Target, a DUF4926 domain-containing protein from Methylobacterium sp. yr668: MAARLQFKTTPTKRRVVKGVGTGSKALPEHSMVRLKRSLDLGDGRHMPAGSLGAIVFVHGGGAAYEVEFAKPTHAVVTVPAAGVARAIVAG

Starting binder, a nanobody numbered sequentially along its chain: QVQLVESGGGVVQAGGSLRLSCAASGSIESFLFMAWYRQAPGNVRRLVAAIFDEGNEENYEDSVRGRFTISRDNAENTVSLQMNSLKPEDTAIYYCNVPQLPDVQGMWVQSWGQGTQVTVSS

Predicted structure:
């Protein structure tokens, strides 16, 4: 696998993902996603269901994502693809 | 619940090497994804290296590629991080992360150890 982790949080290449194609495929880096369920961060902190985050790395061709959340708390964690849904963010 | 114990941290001079180990209690099959994160002072904990898909895929942060190697030892039920050519900017608390299998609703449970300090002096 040639892709490497990149910790860019600048939205210079922000992409709005329109619709899902005919097949399942990896969401690109910098895609916005929401948690489908609350996530126990394992360190006493909690990310509620619906929390908005940005994909900062794609694992296994889209089997899991490294996701950076800013609110309610700043965290970067790996989440399985089944645990997030693509978010369409207006503006 | 998986219990994780990190070991192998310490103080080392720049250019040196350390090997971190993470012993996990629980089934080896719950090692679908295993990662090392690190947290430098004043920063959020971020991924350093990950081993995925039963060991078939290894991913590395750009700054450690070629210097660090993540590996899995099924016989010892451990995951390790070999760190070579260490630099002062590698100074951090290193945490092992081994998500357990998803619950019935498809969410991984995040588990962390207590962390092991790595300090690289010049």
């Amino acid at each position: 696998m040639a892709a490497r982790l990149q910790f860019k949080t600048t939205p210079t290449k922000r992409r709005v993902v329109k619709g899902v194609g005919t097949g399942s495929k990896a969401l690109p880096e910098h895609s916005m996603v929401r948690l489908k369920r609350s996530l126990d961060l394992g360190d006493g902190r909690h990310m509620p269901a619906g929390s908005l985050g940005a994909i900062v790395f794609v694992h296994g061709g889209g089997a899991a994502y490294e996701v950076e959340f800013a609110k309610p708390t700043h965290a970067v964690v790996t989440v399985p693809a089944a645990g997030v849904a693509r978010a369409i963010v207006a503006g | 619940q998986v219990q994780l114990v990190e070991s192998g941290g310490g103080v080392v001079q720049a250019g040196g090497s350390l090997r971190l180990s993470c012993a996990a209690s629980g089934s080896i099959e719950s090692f679908l994804f295993m990662a090392w994160y690190r947290q430098a002072p004043g920063n959020v904990r971020r991924l350093v290296a990950a081993i995925f898909d039963e060991g078939n895929e290894e991913n590395y942060e750009d700054s450690v590629r070629g210097r660090f190697t993540i590996s899995r030892d099924n016989a010892e039920n451990t995951v390790s991080l070999q760190m070579n050519s260490l630099k002062p900017e590698d100074t951090a608390i290193y945490y092992c992360n081994v998500p357990q299998l998803p619950d019935v609703q498809g969410m991984w449970v995040q588990s962390w150890g207590q962390g092991t300090q790595v300090t690289v002096s010049s």

The site spanned the target's strands around Phe57, Glu66 and Thr78, together with a loop running from Arg37 to Arg45. The nanobody met it with all three CDRs and several framework residues. The structures and binding effects described here were computed, and however reasonable they look, none was measured. Each round changed the best design so far, called the template, and was compared with it. Replacements were always in the binder.

Round 1 put valine in place of Phe33, arginine in place of Asn59 and aspartate in place of Gly106. Phe33 had rested on the target's Thr78, Asn59 had touched its Phe57 and hydrogen-bonded to its His59, and Gly106 had no steady partner. The predicted effect was strongly negative. No reliable pose emerged, perhaps because valine lacked the ring's reach and arginine was too long for the asparagine's niche.

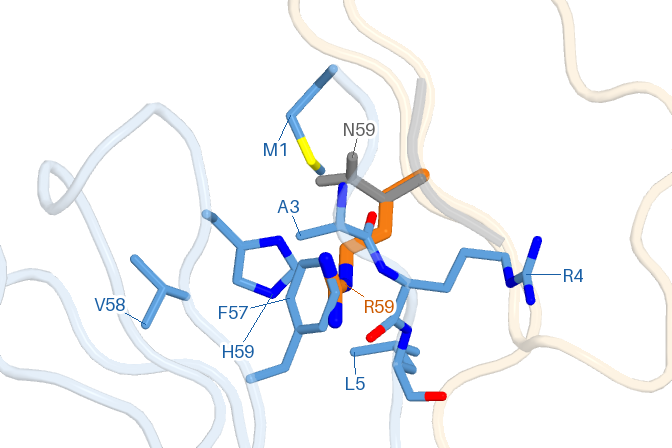
Arginine (new, orange) in place of Asn59 (old, gray), with the target (blue) represented by residues including Phe57, Val58 and His59. These views use one predicted model apiece and draw its polar contacts as dashes; the text follows the consensus of the predictions, so the two can differ.

Round 2 tried histidine in place of Ala50, leucine in place of Gln105 and isoleucine in place of Met107. On the target, Ala50 had grazed His59, Gln105 had packed against Arg37 with a backbone hydrogen bond, and Met107 had lain across Arg37, Leu39 and Gly83. The set was predicted to be highly damaging. The binder could not be placed with confidence, and crowding by the larger histidine was one possible cause.

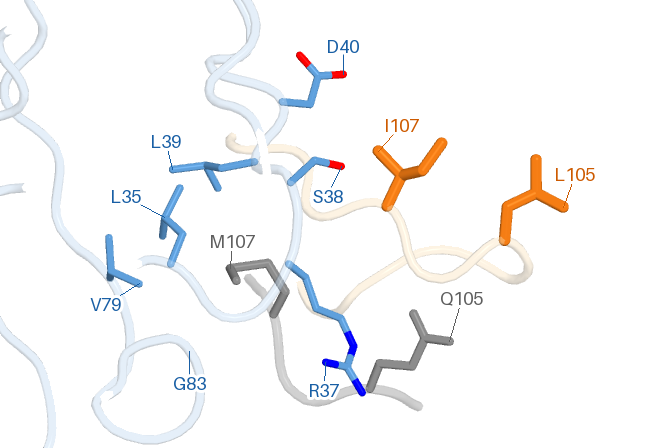
Isoleucine in place of Met107 and leucine in place of Gln105, near the target's Arg37, Leu39 and Gly83.

Round 3 introduced tyrosine in place of Phe33, glutamate in place of Gln105 and alanine in place of Gly106. The old residues had touched the target's Thr78, its Arg37 and nothing steadily, respectively. This was computed to be very unfavorable, and the pose was uncertain. Even these modest changes may have mattered, since a hydroxyl or a charge is costly to bury and alanine restricts a backbone more than glycine does.

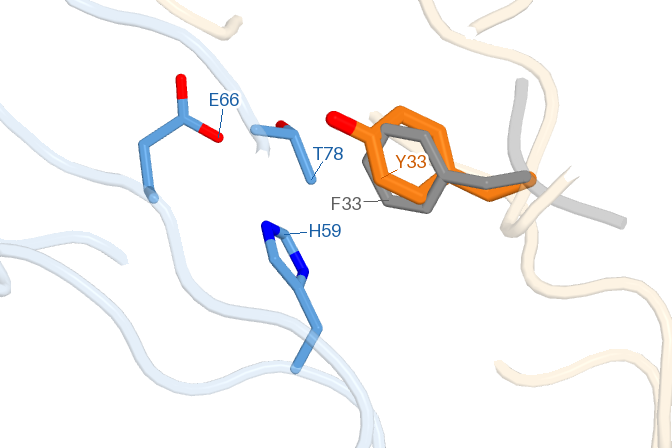
Tyrosine in place of Phe33, with the target's His59, Glu66 and Thr78.

Round 4 brought isoleucine in place of Gly55 and proline in place of Glu58, two CDR2 residues without steady target contacts. The predicted effect was positive, and both replacements entered the template. Neither new residue settled against the target, but the pose shifted. The binder's Leu47 reached the target's Phe57, its Asn56 met Gly60, and its Asn59 hydrogen-bonded to the backbone of Val58, while its Glu57 lost a bond to the Gly60 backbone. The pair may have worked indirectly, by stiffening or reshaping CDR2.

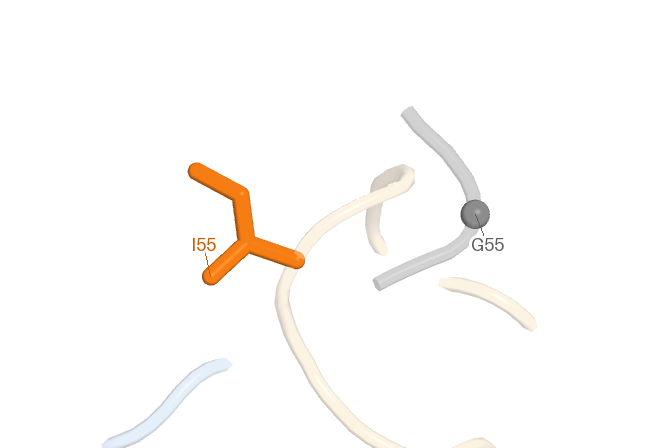
Isoleucine in place of Gly55, with no target residue near enough to draw.

Round 5 used leucine in place of Asn59, tyrosine in place of Gln105 and glutamine in place of Met107. Asn59 had hydrogen-bonded to the target's Val58 backbone and His59, both other residues had touched its Arg37, and Met107 had also covered its Leu39, Val79 and Gly83. The combination was predicted to be severely damaging. No dependable pose was found, and leucine's lack of a hydrogen-bonding side chain may have contributed.

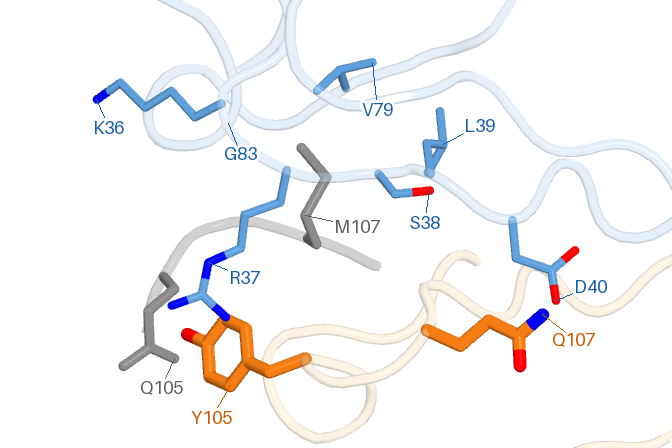
Glutamine in place of Met107 and tyrosine in place of Gln105, beside the target's Arg37, Leu39 and Val79.

Round 6 placed asparagine in place of Gly106, which had brushed the target's Pro80 and Gly83, and alanine in place of Gln110, which had leaned on its Leu41. The pair was computed to be strongly unfavorable. Neither newcomer held a contact. In the shifted pose, the binder's Tyr37 lost its hydrogen bond and packing with the target's Glu66, and its Asn56 left Gly60. Alanine was probably too short to support this part of the interface.

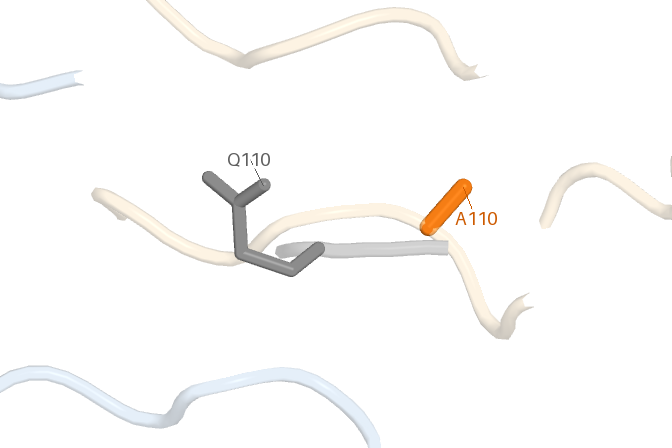
Alanine in place of Gln110, with no target residue within drawing range.

Round 7 combined isoleucine in place of Phe52, lysine in place of Met107 and tyrosine in place of Trp108. Phe52 had covered the target's Gly60 and Ala63, Met107 the patch around its Leu39, and Trp108 its Ala64, Thr78 and Pro80. The predicted effect was negative. The pose moved, leaving Ile52 just grazing the target's Gly60 and Lys107 against its Asp40. Tyr108 packed on the target's Leu39, Pro80 and Gly83 and paired backbones with Asp40, but the binder's Asn56 lost Gly60. Weaker packing from CDR2 may have outweighed the new contacts.

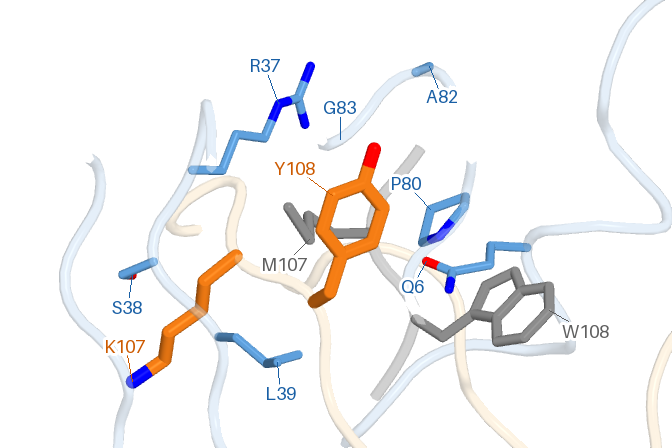
Tyrosine in place of Trp108 and lysine in place of Met107, among the target's Arg37, Leu39, Pro80 and Gly83.

Round 8 tested asparagine in place of Phe33, tyrosine in place of Gly106 and histidine in place of Gln110. On the target, the old residues had touched His59 and Thr78, Pro80 and Gly83 (lightly), and Leu41, respectively. These replacements were predicted to be very damaging. The complex had no trustworthy arrangement, plausibly because one ring was removed from a packed position and another forced into a glycine's space.

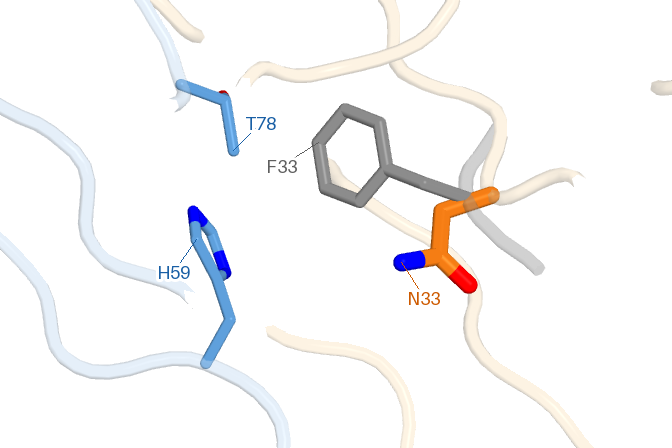
Asparagine in place of Phe33, next to the target's His59 and Thr78.

Round 9 put threonine in place of Ala50, methionine in place of Phe52 and valine in place of Asn59. All had faced the target's stretch from Val58 to Ala63, with Asn59 supplying hydrogen bonds. The result was computed to be highly unfavorable, with no convincing pose. Valine, like leucine earlier, could not reproduce the amide's bonding, though any of the three could have been responsible.

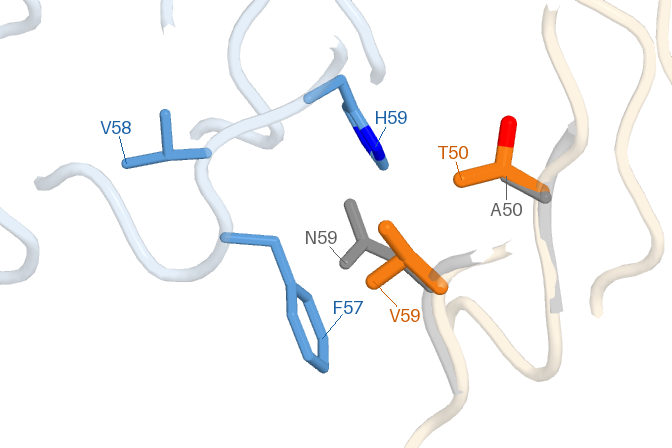
Valine in place of Asn59 and threonine in place of Ala50, facing the target's Phe57, Val58 and His59.

Round 10 changed CDR3, with aspartate in place of Gln105, leucine in place of Gly106 and isoleucine in place of Gln110. These positions had met the target at Arg37, faintly at Pro80 and Gly83, and at Leu41. The predicted effect was sharply negative, and the pose was unresolved. A possible salt bridge to the target's Arg37 brought no rescue, and the loop may again have missed its glycine.

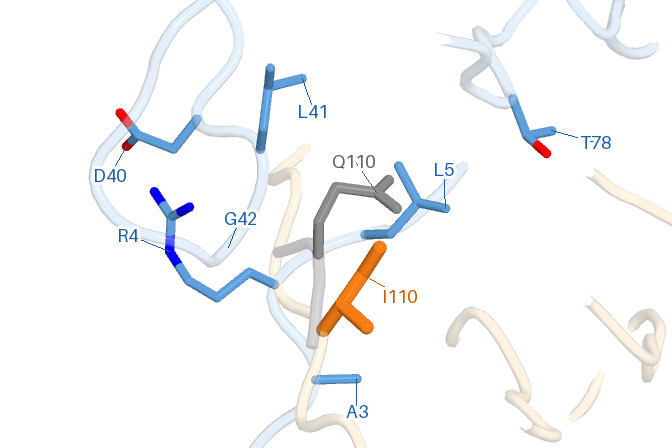
Isoleucine in place of Gln110, with the target's Asp40, Leu41 and Thr78.

Round 11 introduced glutamine in place of Phe33, tyrosine in place of Phe52 and glutamate in place of Trp108. Between them, the old rings had covered the target's His59, Gly60, Ala63, Ala64, Thr78 and Pro80. The changes were predicted to be heavily damaging. The binder found no clear position, probably because so much nonpolar packing surface had become polar or charged.

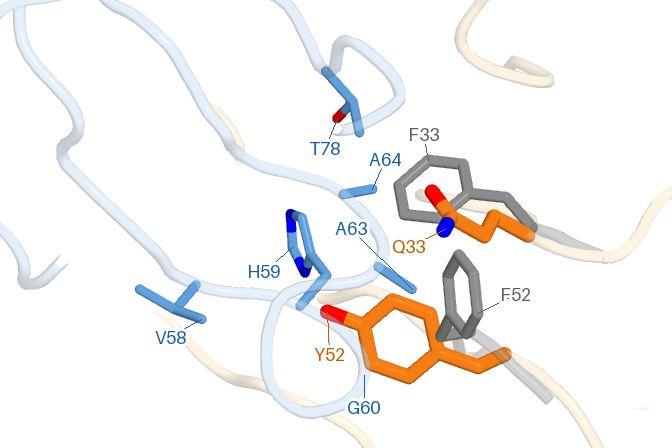
Tyrosine in place of Phe52 and glutamine in place of Phe33, near the target's His59, Gly60, Ala63 and Thr78.

Round 12 tried serine in place of Phe33, which had packed against the target's His59 and Thr78, and leucine in place of Phe52, which had covered its Gly60 and Ala63. This was computed to be very unfavorable. As the pose shifted, Ser33 held no contact, Leu52 met the target's His59, and the binder's Trp108 came off the target's Thr78. Losing the cover over that threonine was a likely cost.

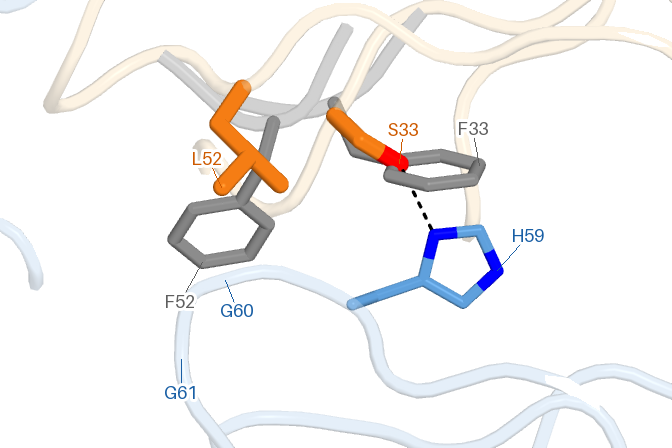
Leucine in place of Phe52 and serine in place of Phe33, with the target's His59, Gly60 and Gly61.

Round 13 used threonine in place of Ala50, valine in place of Phe52 and tryptophan in place of Met107. The originals had lain, in order, by the target's His59, on its Gly60 and Ala63, and across its Leu39 patch. The predicted effect was strongly negative. With no credible pose the cause stayed open, although tryptophan may have been too bulky.

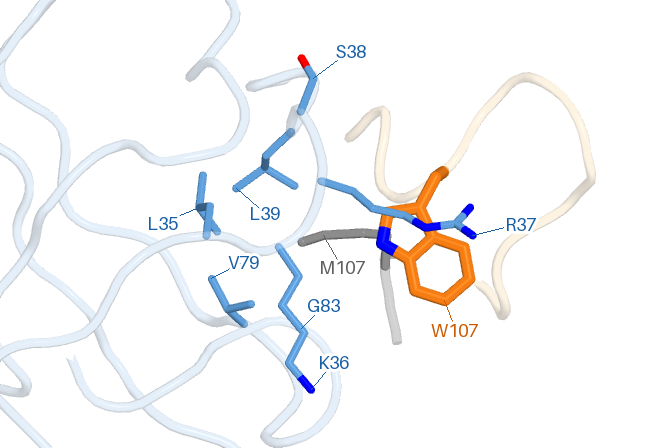
Tryptophan in place of Met107, beside the target's Arg37, Leu39, Val79 and Gly83.

Round 14 brought leucine in place of Pro99, lysine in place of Met107 and tyrosine in place of Gln110. Pro99 had lacked a steady partner, Met107 had covered the target's Arg37, Leu39, Val79 and Gly83, and Gln110 had touched its Leu41. The set was predicted to be advantageous, and all three joined the template.

In the shifted pose, Leu99 packed against the target's Pro80. Tyr110 lay against the target's Leu39, Leu41, Val77 and Thr78, hydrogen-bonded to the Thr78 backbone and paired its own backbone with that of Asp40. Lys107 held no contact, but the binder's Trp108 gained the target's Arg37, Leu39 and Ala82, taking over much of the methionine's role. The binder's Phe33 left the target's His59, and its Phe52 moved from Gly60 and Ala63 to His59 and Ala64. Tyrosine's ring and hydroxyl seemed well suited to nonpolar side chains bordered by accessible backbone, although its share of the gain was not isolated.

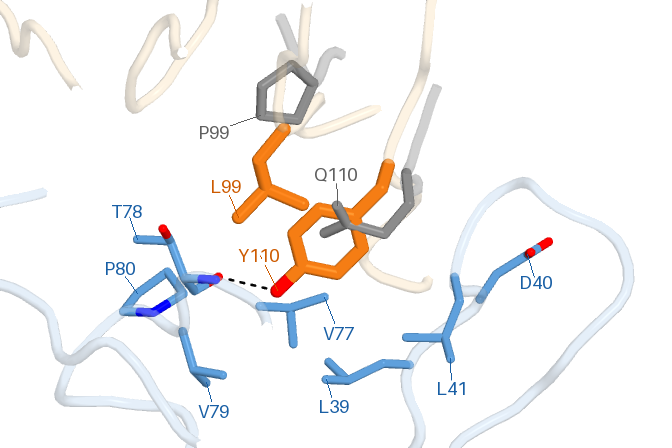
Tyrosine in place of Gln110 and leucine in place of Pro99, with the target's Leu39, Leu41, Val77, Thr78 and Pro80.

Round 15 combined leucine in place of Phe52, aspartate in place of Leu101 and arginine in place of Val109. Phe52 had touched the target's His59 and Ala64, Leu101 nothing steadily, and Val109 its Asp40. The changes were predicted to be tolerated, with about the same result as the template, which was kept. Leu52 retained the target's His59, Asp101 stayed free, and Arg109 packed on its Asp40 without forming a salt bridge. A shift in pose brought the binder's Val44 onto the target's Val76. These positions apparently had some latitude in this template.

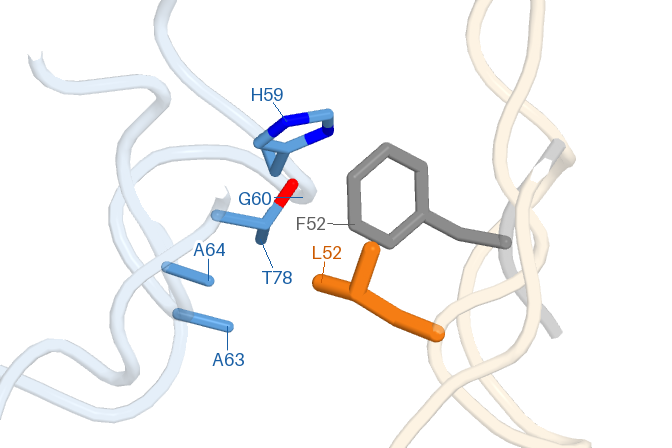
Leucine in place of Phe52, near the target's His59, Gly60 and Ala64.

Round 16 tested tyrosine in place of Phe33, leucine in place of Ile55 and glutamine in place of Tyr110. Phe33 had rested on the target's Thr78, Ile55 had been free, and Tyr110 had bridged its Leu39 loop and Thr78 strand. The outcome was computed to be highly unfavorable. Tyr33 added a hydrogen bond to the target's Thr78, but Gln110 kept only the bond to that residue's backbone. Amid other rearrangements, the binder's Arg45 traded its salt bridge with the target's Asp43 for a bond to the Leu41 backbone. The lost ring packing at 110 was a likely cause.

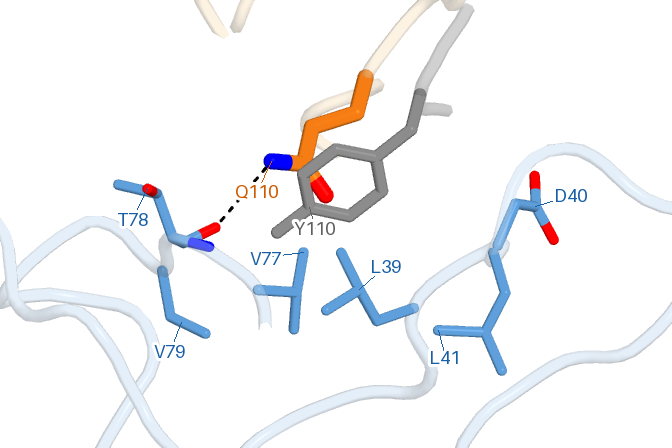
Glutamine in place of Tyr110, among the target's Leu39, Leu41, Val77 and Thr78.

Round 17 put valine in place of Ala50, alanine in place of Val109 and glycine in place of Tyr110. On the target, Ala50 had grazed His59, Val109 had touched Asp40, and Tyr110 had joined loop to strand. The predicted effect was severely negative. The binder took a different pose, with Val50 still grazing the target's His59 and neither Ala109 nor Gly110 in steady contact. Stripping both side chains probably removed a main anchor of CDR3.

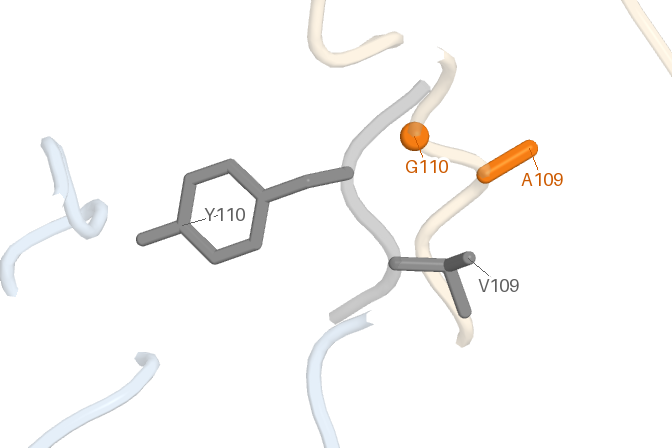
Glycine in place of Tyr110 and alanine in place of Val109, with no target residue close enough to show.

Round 18 introduced leucine in place of both Met34 and Phe52, and glutamine in place of Tyr110. Met34 had brushed the target's Leu5, Phe52 had met its His59 and Ala64, and Tyr110 had packed among its Leu39, Leu41, Val77 and Thr78. This was predicted to be very damaging. Leu34 made no contact, Leu52 kept the target's His59, and Gln110 held only the bond to its Thr78 backbone. The shifted pose gained a few contacts but lost the salt bridge to the target's Asp43 and some packing on its Phe57 and His59. Since Leu52 had been tolerated in round 15, suspicion fell mainly on the missing tyrosine.

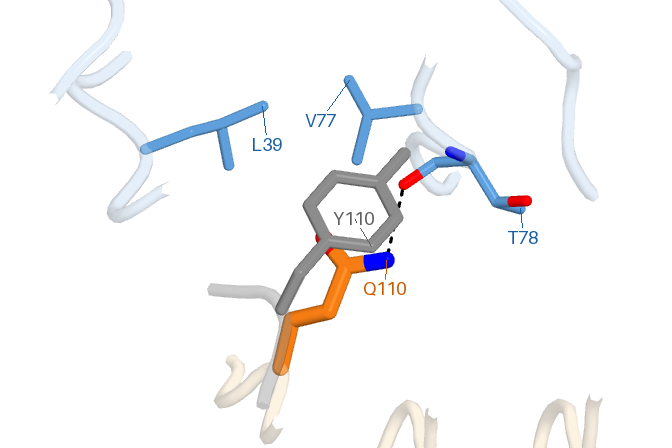
Glutamine in place of Tyr110, beside the target's Leu39, Val77 and Thr78.

The best design was the template from round 14, carrying Ile55, Pro58, Leu99, Lys107 and Tyr110. It was computed to be far more favorable than the start, with a confidently modelled interface.

Final binder: QVQLVESGGGVVQAGGSLRLSCAASGSIESFLFMAWYRQAPGNVRRLVAAIFDEINEPNYEDSVRGRFTISRDNAENTVSLQMNSLKPEDTAIYYCNVLQLPDVQGKWVYSWGQGTQVTVSS

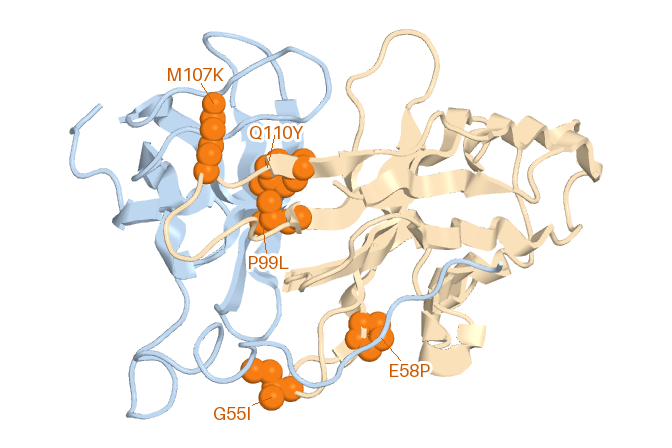
The whole final complex, with the target pale blue, the binder pale orange and the side chains that differ from the start as orange spheres.

The predictions favored a binder that laid aromatic side chains over the target's nonpolar patches and hydrogen-bonded to the backbone beside them. In CDR3, that meant tyrosine at 110 between the target's Leu39 loop and Thr78 strand, tryptophan at 108 across its Arg37, Leu39 and Pro80, and leucine at 99 against that proline. The binder's Phe33 covered the target's Thr78, and its Asn59 offered a compact amide to Val58 and His59. Position 52 suited phenylalanine, with leucine tolerated in one combination, while Ile55 and Pro58 seemed to help without touching the target. The framework, never varied, supplied hydrogen bonds from Tyr37 to the target's Glu66 and Thr78, and salt bridges from Arg45 and Arg46 to its Asp43 and Glu68.

The predictions argued against shrinking Tyr110, enlarging Ala50 or Gly106, and replacing Phe33, Asn59, Gln105 or Trp108. Every replacement came with others, so these cautions were inferred from recurring patterns and not from single changes.